Target, a phospholipase/carboxylesterase/thioesterase domain-containing protein from Cytophagales: MFGQLSNSMKTHFLKVEKTARYCTLGEMNQQTRNIWIVCHGYGQLAPYFIDKFKVLEDGSTFIIAPEALSRFYLEGFSGRVGATWMTKEERESDIEDYVEYLEKLHKELTHGYPEEQFKLNILGFSQGVATVCRWAVSKKKNFDKLVLWAGIFPPDLNTDFQFSMETFQEKEVYIVYGKRDPLLKEEHLEEIELLGSKFRNLKVIIFNGKHEINEQVLNQLK

Starting design, an 88-residue minibinder: MKITPLPADPENDLVGKFRIEHEGKTYIVEVWASNEKPVPKREGEKSYLVVVRNAKGKVLFHMFVEAKEPIENAYKKAAINVLRHYLS

Computed backbone of the complex, before any changes:
């Protein structure tokens, strides 16, 4: 009769402050003409991921690698640690949190400089592709380049239709992947068709490589 | 877990492949050689991309791991650890 009195559990959510790590190459100053914000994949760390982008340094380029908010031990309970932007558990909360984090970081690091001083280039690798896409769409970021490297534009953003063709018509969007990447062949074909209907300046770069960042392709994206 | 090695394809960087049966489900776990450096490496370790698929070949999960080369059991250990990580 009173069985429900013994089994009531309620889930609640509370927002708290969190210290996030980010790494940089180059400097933000009056000479800066290009900013790169580069988001790593599942289980990676910003200090090691940012090394891939040293080829972009040129005296007027500022590179920012934010680290994902959730760190975990890659094997068991000790040893090496990696970071993730989200998991299946409370996924929407994780997404909301990293969108606000990336927006805060971008505003803090560009504060005091006119937007027209520099190009804003945004790159996601693997899991980081969904991360940058959700940030750029939800905050309507005025980027010059959006690079989707070895990952897939989130299909659920498509049904939301938050993009405006006028807003993105002059933006460069790149789908980049290695032809020997075991993960992504069929999904990229669908992605190309979808994004080709939304972006006038969509470019697809397929390089001779695996699930990886390629230095020569990065140089093409300068 | 019941683990059955499957043929690899090392010339194309597939250095390990395993059928793993666990709690009535079957997974195909692939170990691919990688040049990525996701985290600090211990001495003598190489990077690998481990891919977990269901029996139909759909990718369920992937992550980078580090393991020493050339120990053959290292690929099996990496496959098991990533599958356990996915299932936890």
């Amino acid at each position: 009769m009173f069985g429900q009195l013994s089994n009531s559990m309620k889930t609640h959510f509370l927002k708290v402050e969190k210290t996030a790590r980010y790494c940089t190459l180059g400097e933000m100053n009056q000479q800066t003409r290009n900013i790169w914000i580069v988001c790593h994949g599942y289980g990676q760390l910003a200090p090691y991921f940012i090394d891939k982008f040293k080829v972009l340094e040129d005296g007027s380029t500022f590179i920012i690698a934010p680290e994902a908010l959730s760190r975990f031990y890659l094997e068991g309970f000790s040893g090496r640690v990696g970071a993730t932007w989200m998991t299946k558990e409370e996924r929407e909360s994780d997404i909301e949190d990293y969108v606000e984090y990336l927006e805060k970081l971008h505003k803090e690091l560009t504060h005091g400089y006119p937007e027209e001083q520099f190009k804003l280039n945004i790159l996601g690798f693997s899991q980081g592709v969904a991360t940058v896409c959700r940030w750029a769409v939800s905050k309507k970021k005025n980027f010059d380049k959006l690079v989707l490297w070895a990952g897939i534009f989130p299909p659920d953003l498509n049904t939301d239709f938050q993009f405006s063709m006028e807003t993105f018509q002059e933006k460069e969007v790149y789908i980049v992947y290695g032809k020997r990447d075991p993960l992504l062949k069929e999904e990229h074909l669908e992605e190309i068709e979808l994004l080709g209907s939304k972006f006038r300046n969509l470019k697809v770069i397929i390089f001779n490589g695996k699930h990886e960042i390629n230095e020569q392709v990065l140089n093409q994206l300068k | 877990m019941k683990i059955t090695p499957l043929p690899a394809d090392p010339e194309n960087d597939l250095v390990g492949k395993f059928r793993i049966e666990h709690e009535g489900k079957t997974y195909i776990v692939e170990v691919w050689a990688s040049n990525e450096k996701p985290v600090p490496k211990r001495e003598g370790e190489k990077s690998y991309l481990v891919v977990v698929r269901n029996a139909k070949g759909k990718v369920l999960f992937h992550m980078f791991v580090e393991a020493k080369e050339p120990i053959e059991n290292a690929y099996k250990k990496a496959a098991i650890n990533v599958l356990r990580h996915y299932l936890s």

The site on the target consists mostly of loops, which present Tyr42, Gln44, Leu45, Leu74, Glu75, Arg80, Ser126, Arg180, Pro182, Leu183 and Lys210 to Glu212. Helices add Tyr48 and Lys52, and strands add Phe72 and Phe125. The binder meets this surface with strands 3 to 5, nearby loops and a helix. All structures are computed, and the effect of each replacement is inferred from the modelled interface rather than measured. Each candidate is compared with its parent, the best design up to that point.

Phe61Val gives a poorer predicted binder. In the parent, Phe61 on strand 5 lies against target Tyr42, whereas valine makes no consistent contact. Binder His85 also loses its hold on Tyr42 and hydrogen-bonds to the backbone of target Leu74 instead. Valine is probably too short to stand in for the ring.

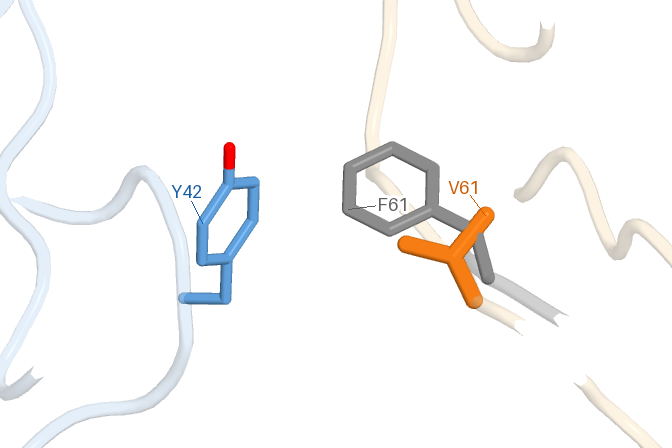
Phe61Val beside target Tyr42, with the old side chain in gray, the new one in orange and the target in blue. The close-ups each come from a single predicted structure, whose polar contacts are dashed; the text goes by what most predictions agree on, which may be fewer bonds.

Phe61Asn is likewise a poorer predicted binder. Binder residues 61 and 85 again part from target Tyr42, and new contacts from binder Asn81 and His85 to the target's Leu74–Glu75 segment do not compensate. Since nonpolar and polar replacements both fall short, the large aromatic surface seems to be what matters.

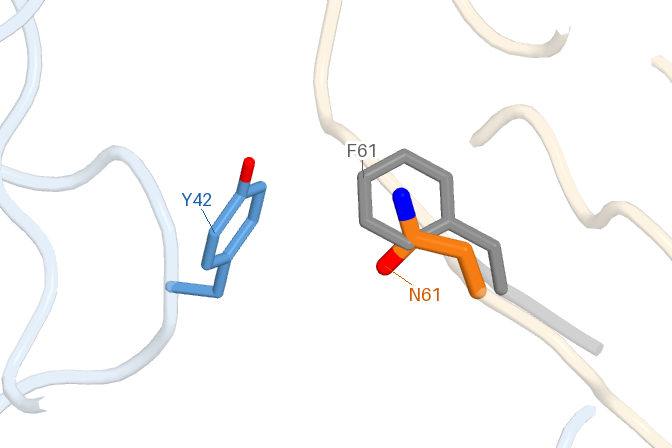
Phe61Asn beside target Tyr42.

Arg42Glu leaves predicted binding about the same. The binder's loop residue Arg42 rests against target Arg80 despite their like charges, and glutamate turns this pairing into a salt bridge. The lack of benefit may reflect competition from water, which makes exposed ion pairs worth little.

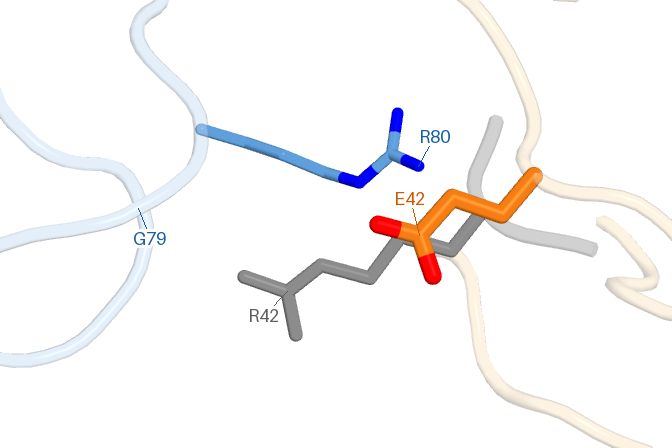
Arg42Glu with target Gly79 and Arg80.

With Phe64Gln, the candidate is comparable to the parent. The strand 5 ring touches target Phe125 and His211, and glutamine keeps neither contact. Meanwhile binder Asn35 gains a hydrogen bond to target Glu212, and binder Glu66 a salt bridge to target Arg80. Either these offset the loss or the ring contributes little.

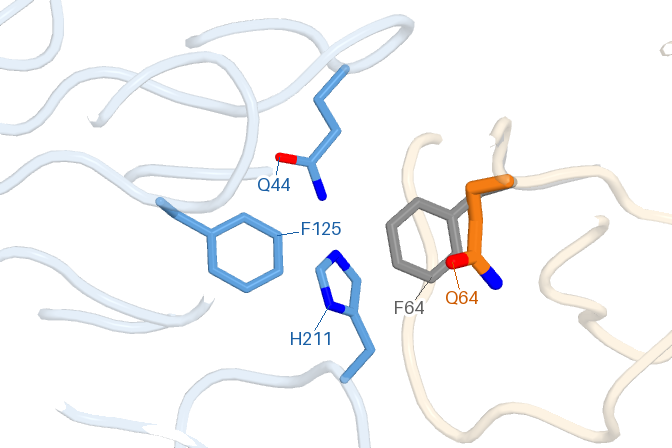
Phe64Gln with target Gln44, Phe125 and His211.

His62Pro also makes no clear difference to predicted binding. Proline preserves this strand 5 position's contact with target Leu183 but cannot form the histidine's hydrogen bond to target Ser126. That bond appears dispensable, although polar contacts gained elsewhere may mask a cost.

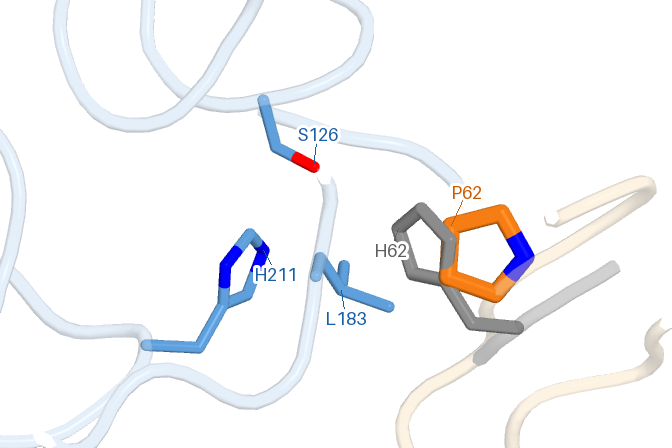
His62Pro with target Ser126, Leu183 and His211.

Pro40Glu yields a better predicted binder and becomes the parent. Both residues lie against target Tyr48 from a binder loop, but Glu40 adds a hydrogen bond from its backbone to target Arg80. Proline lacks an amide hydrogen and restricts the chain, so removing it plausibly lets the loop settle against the target. No salt bridge from the new carboxylate is seen.

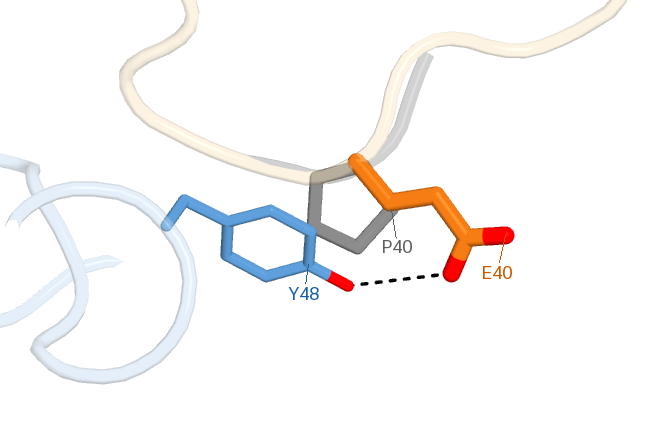
Pro40Glu beside target Tyr48.

Glu66Tyr is a better predicted binder again, and is carried forward. Glu66, on strand 5, only grazes target Arg80 in the parent, while tyrosine lies firmly against it. An aromatic ring offers a broad surface to arginine's flat guanidinium group and aliphatic stem, which may explain the gain even though binder Asn81 loses a hydrogen bond to target Glu75.

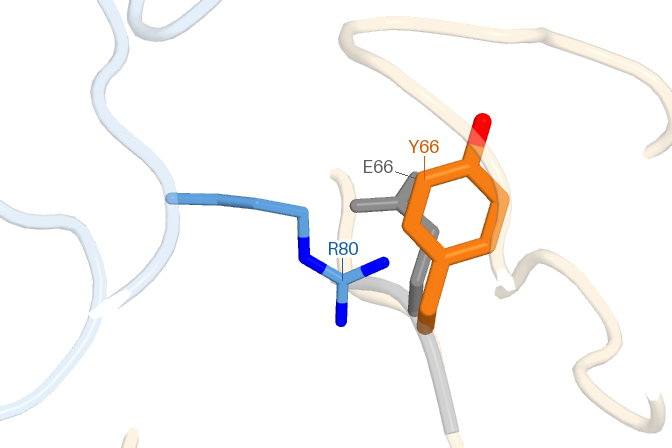
Glu66Tyr beside target Arg80.

Arg42Lys is neither a better nor a poorer predicted binder. Lysine keeps both the contact with target Arg80 and the like-charge pairing. Taken with the glutamate result, this suggests that binder position 42 is largely indifferent to charge.

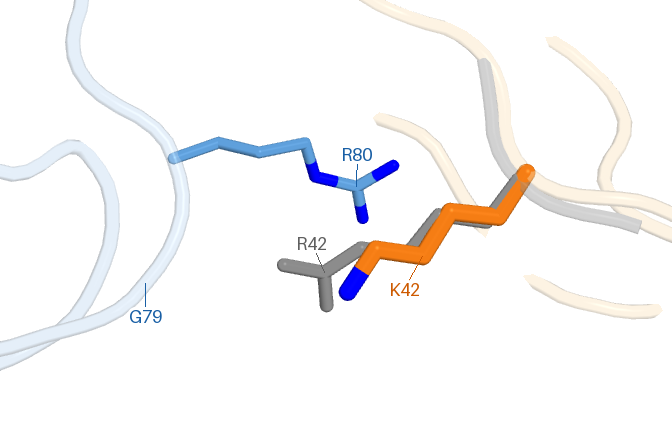
Arg42Lys with target Gly79 and Arg80.

Glu40Trp produces a poorer predicted binder. The backbone hydrogen bond to target Arg80 survives, but the indole lies against target Gly79 and Arg80, giving up Tyr48. Contacts of binder Asn35 and Glu36 rearrange as well. The backbone bond is thus no guarantee of a gain, and so bulky a side chain may disturb how the loop sits.

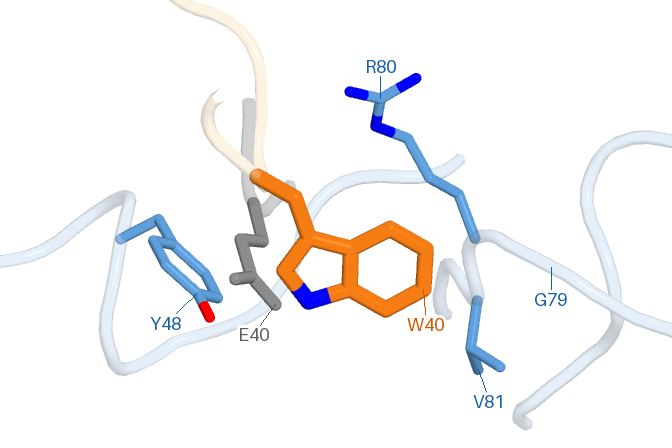
Glu40Trp with target Tyr48, Gly79, Arg80 and Val81.

Glu40Tyr/Arg42Asp/Arg53Val/Phe64Ser is a far poorer predicted binder. It cannot be placed reliably on the target, so its contacts are unknown. In the parent, binder residues 40 and 42 adjoin target Arg80, Arg53 on strand 4 hydrogen-bonds to the backbone of target Pro182, and Phe64 touches target Gln44, Phe125 and His211. Several parts of the interface change at once, and no single replacement can be blamed.

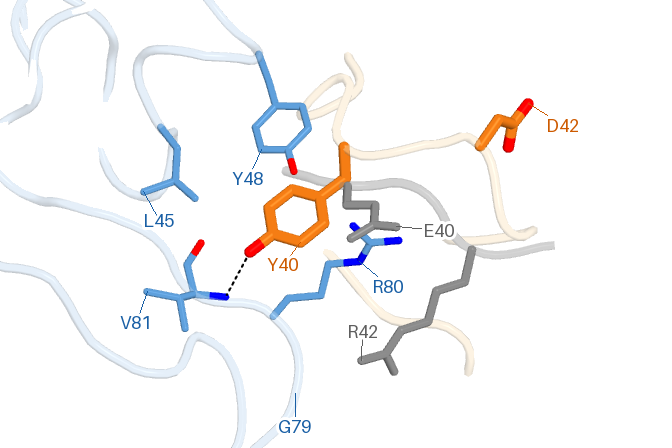
Glu40Tyr and Arg42Asp with target Leu45, Tyr48, Gly79, Arg80 and Val81.

Glu36Gln/Phe61Ser/Phe64Val/Tyr66Phe also gives a much poorer predicted binder. In the binder's loop, Gln36 trades a salt bridge to target Lys52 for contacts with target Gln44, Phe125 and His211. Ser61 and Val64 lose touch with the target, while Phe66 stays against Arg80. Binder His62 and His85 lose their hydrogen bonds too. Removing Phe61 fits the earlier declines, but its share is not isolated here.

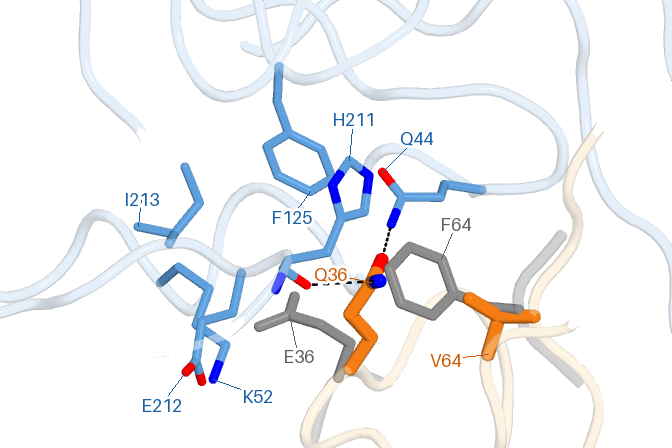
Glu36Gln and Phe64Val with target Gln44, Lys52, Phe125, His211, Glu212 and Ile213.

Val51Tyr makes the design a far poorer predicted binder. Val51, on strand 4, meets target Leu183. Tyrosine keeps that contact, reaches target Pro182 and hydrogen-bonds to target Asp181, while binder Leu49 loses Pro182. The added contacts do not explain the decline; one possibility is that the ring crowds a patch that already fits closely.

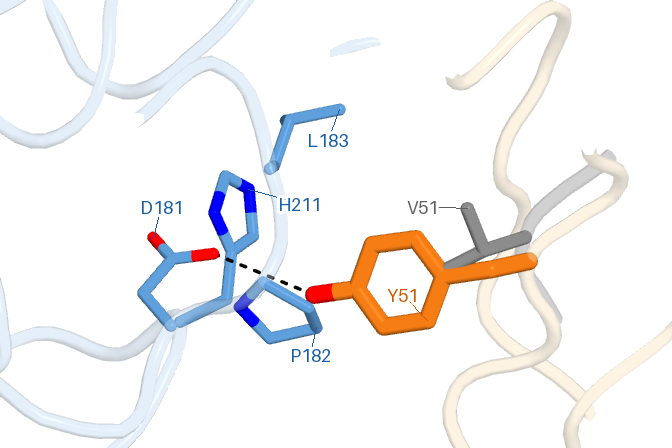
Val51Tyr with target Asp181, Pro182, Leu183 and His211.

For Leu83Phe, predicted binding is essentially unchanged. Neither side chain at this position in the binder's helix engages the target. Nearby, binder His85 shifts its hydrogen bond from target Tyr42 to the Leu74 backbone without evident consequence.

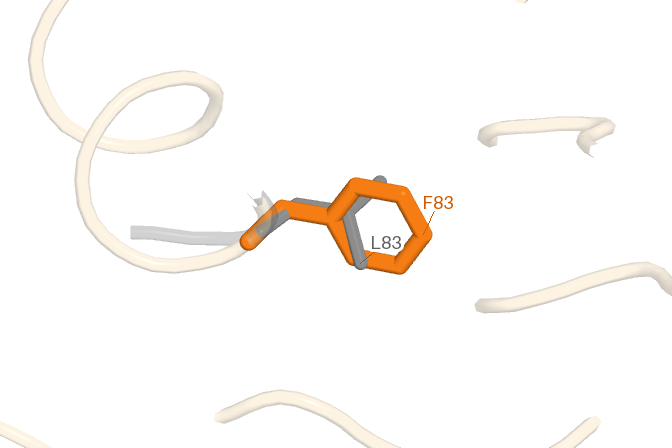
Leu83Phe, with no target residue close enough to be drawn.

Glu45Lys is a far poorer predicted binder. Glu45, on strand 4, forms a salt bridge with target Arg80, whereas lysine finds no lasting partner. Binder Tyr66 also loses its contact with Arg80, suggesting that the glutamate helps position the arginine.

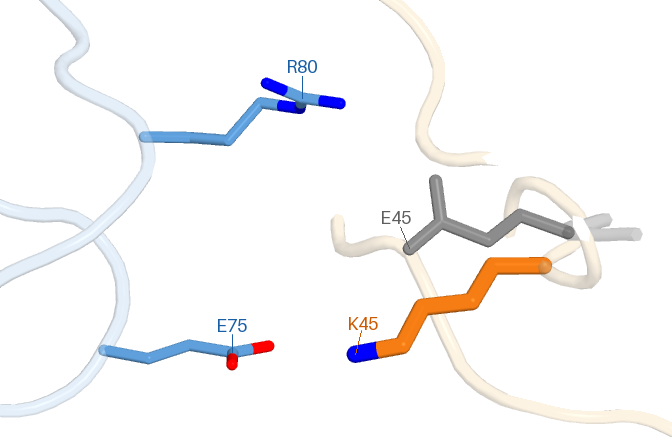
Glu45Lys with target Glu75 and Arg80.

Glu45Arg, too, results in a much poorer predicted binder. The salt bridge to target Arg80 again disappears, this time with no losses elsewhere. Both results point to a need for negative charge at binder position 45, though they do not separate the lost attraction from added repulsion.

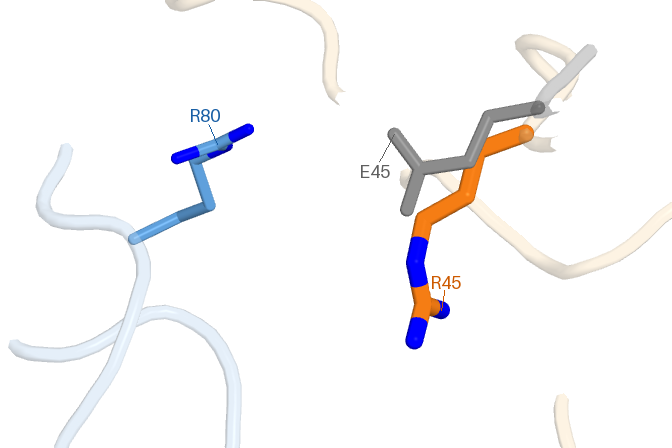
Glu45Arg beside target Arg80.

Val39Ile/Arg42Lys/Ala67Leu/Asn73Asp is a better predicted binder and replaces the parent. In the binder's loop, Val39 touches target Leu45, Leu74 and Arg80. Isoleucine gives up Leu74, adds Gln44 and Tyr48, and forms a backbone hydrogen bond to Arg80. Lys42 remains near Arg80 without resting on it, and binder His62 loses its bond to target Ser126. Positions 67 on strand 5 and 73 in the helix have no regular target contact before or after. A fuller fit by isoleucine is a plausible explanation, as Arg42Lys alone is neutral, but indirect effects of Leu67 and Asp73 cannot be excluded.

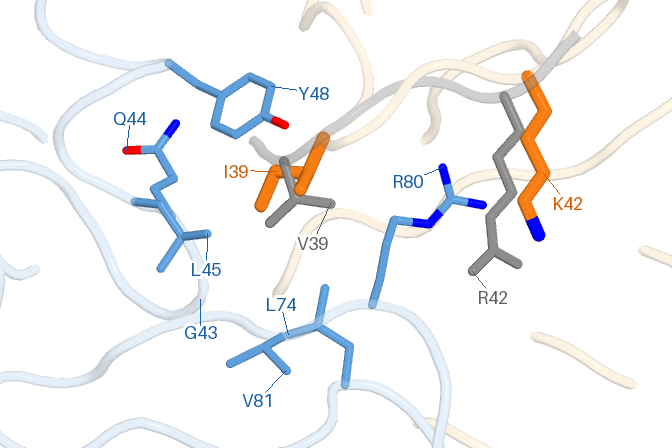
Val39Ile and Arg42Lys with target Gly43, Gln44, Leu45, Tyr48, Leu74, Arg80 and Val81.

The best design overall carries Val39Ile/Pro40Glu/Arg42Lys/Glu66Tyr/Ala67Leu/Asn73Asp. It is a far better predicted binder than the start, and its interface is modelled with confidence.

Final sequence: MKITPLPADPENDLVGKFRIEHEGKTYIVEVWASNEKPIEKKEGEKSYLVVVRNAKGKVLFHMFVYLKEPIEDAYKKAAINVLRHYLS

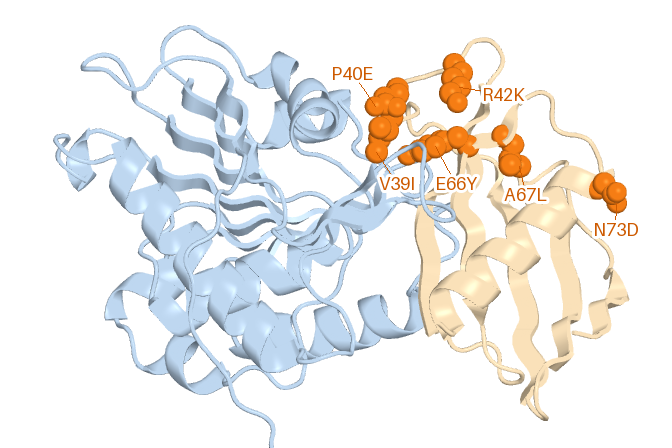
The final complex, with the target in pale blue, the binder in pale orange and side chains that differ from the start as orange spheres.

The predictions favor a binder that surrounds target Arg80, with an acidic side chain at position 45, an aromatic one at 66, and backbone hydrogen bonds from loop residues 39 and 40. Glutamate is preferred to proline or tryptophan at 40, and isoleucine at 39 is supported only in combination. Target Tyr42 favors a ring at binder position 61, and target Leu183 a compact nonpolar residue at 51. The final model also retains salt bridges from binder Asp13 to target Arg180 and Lys210, and from binder Glu36 to target Lys52, though neither position is varied alone. Binder positions 42, 62, 64 and 83 tolerate the single replacements tried. The changes the predictions argue against are positive charge at 45, smaller non-aromatic side chains at 61, and large rings at 40 or 51, even where these add contacts.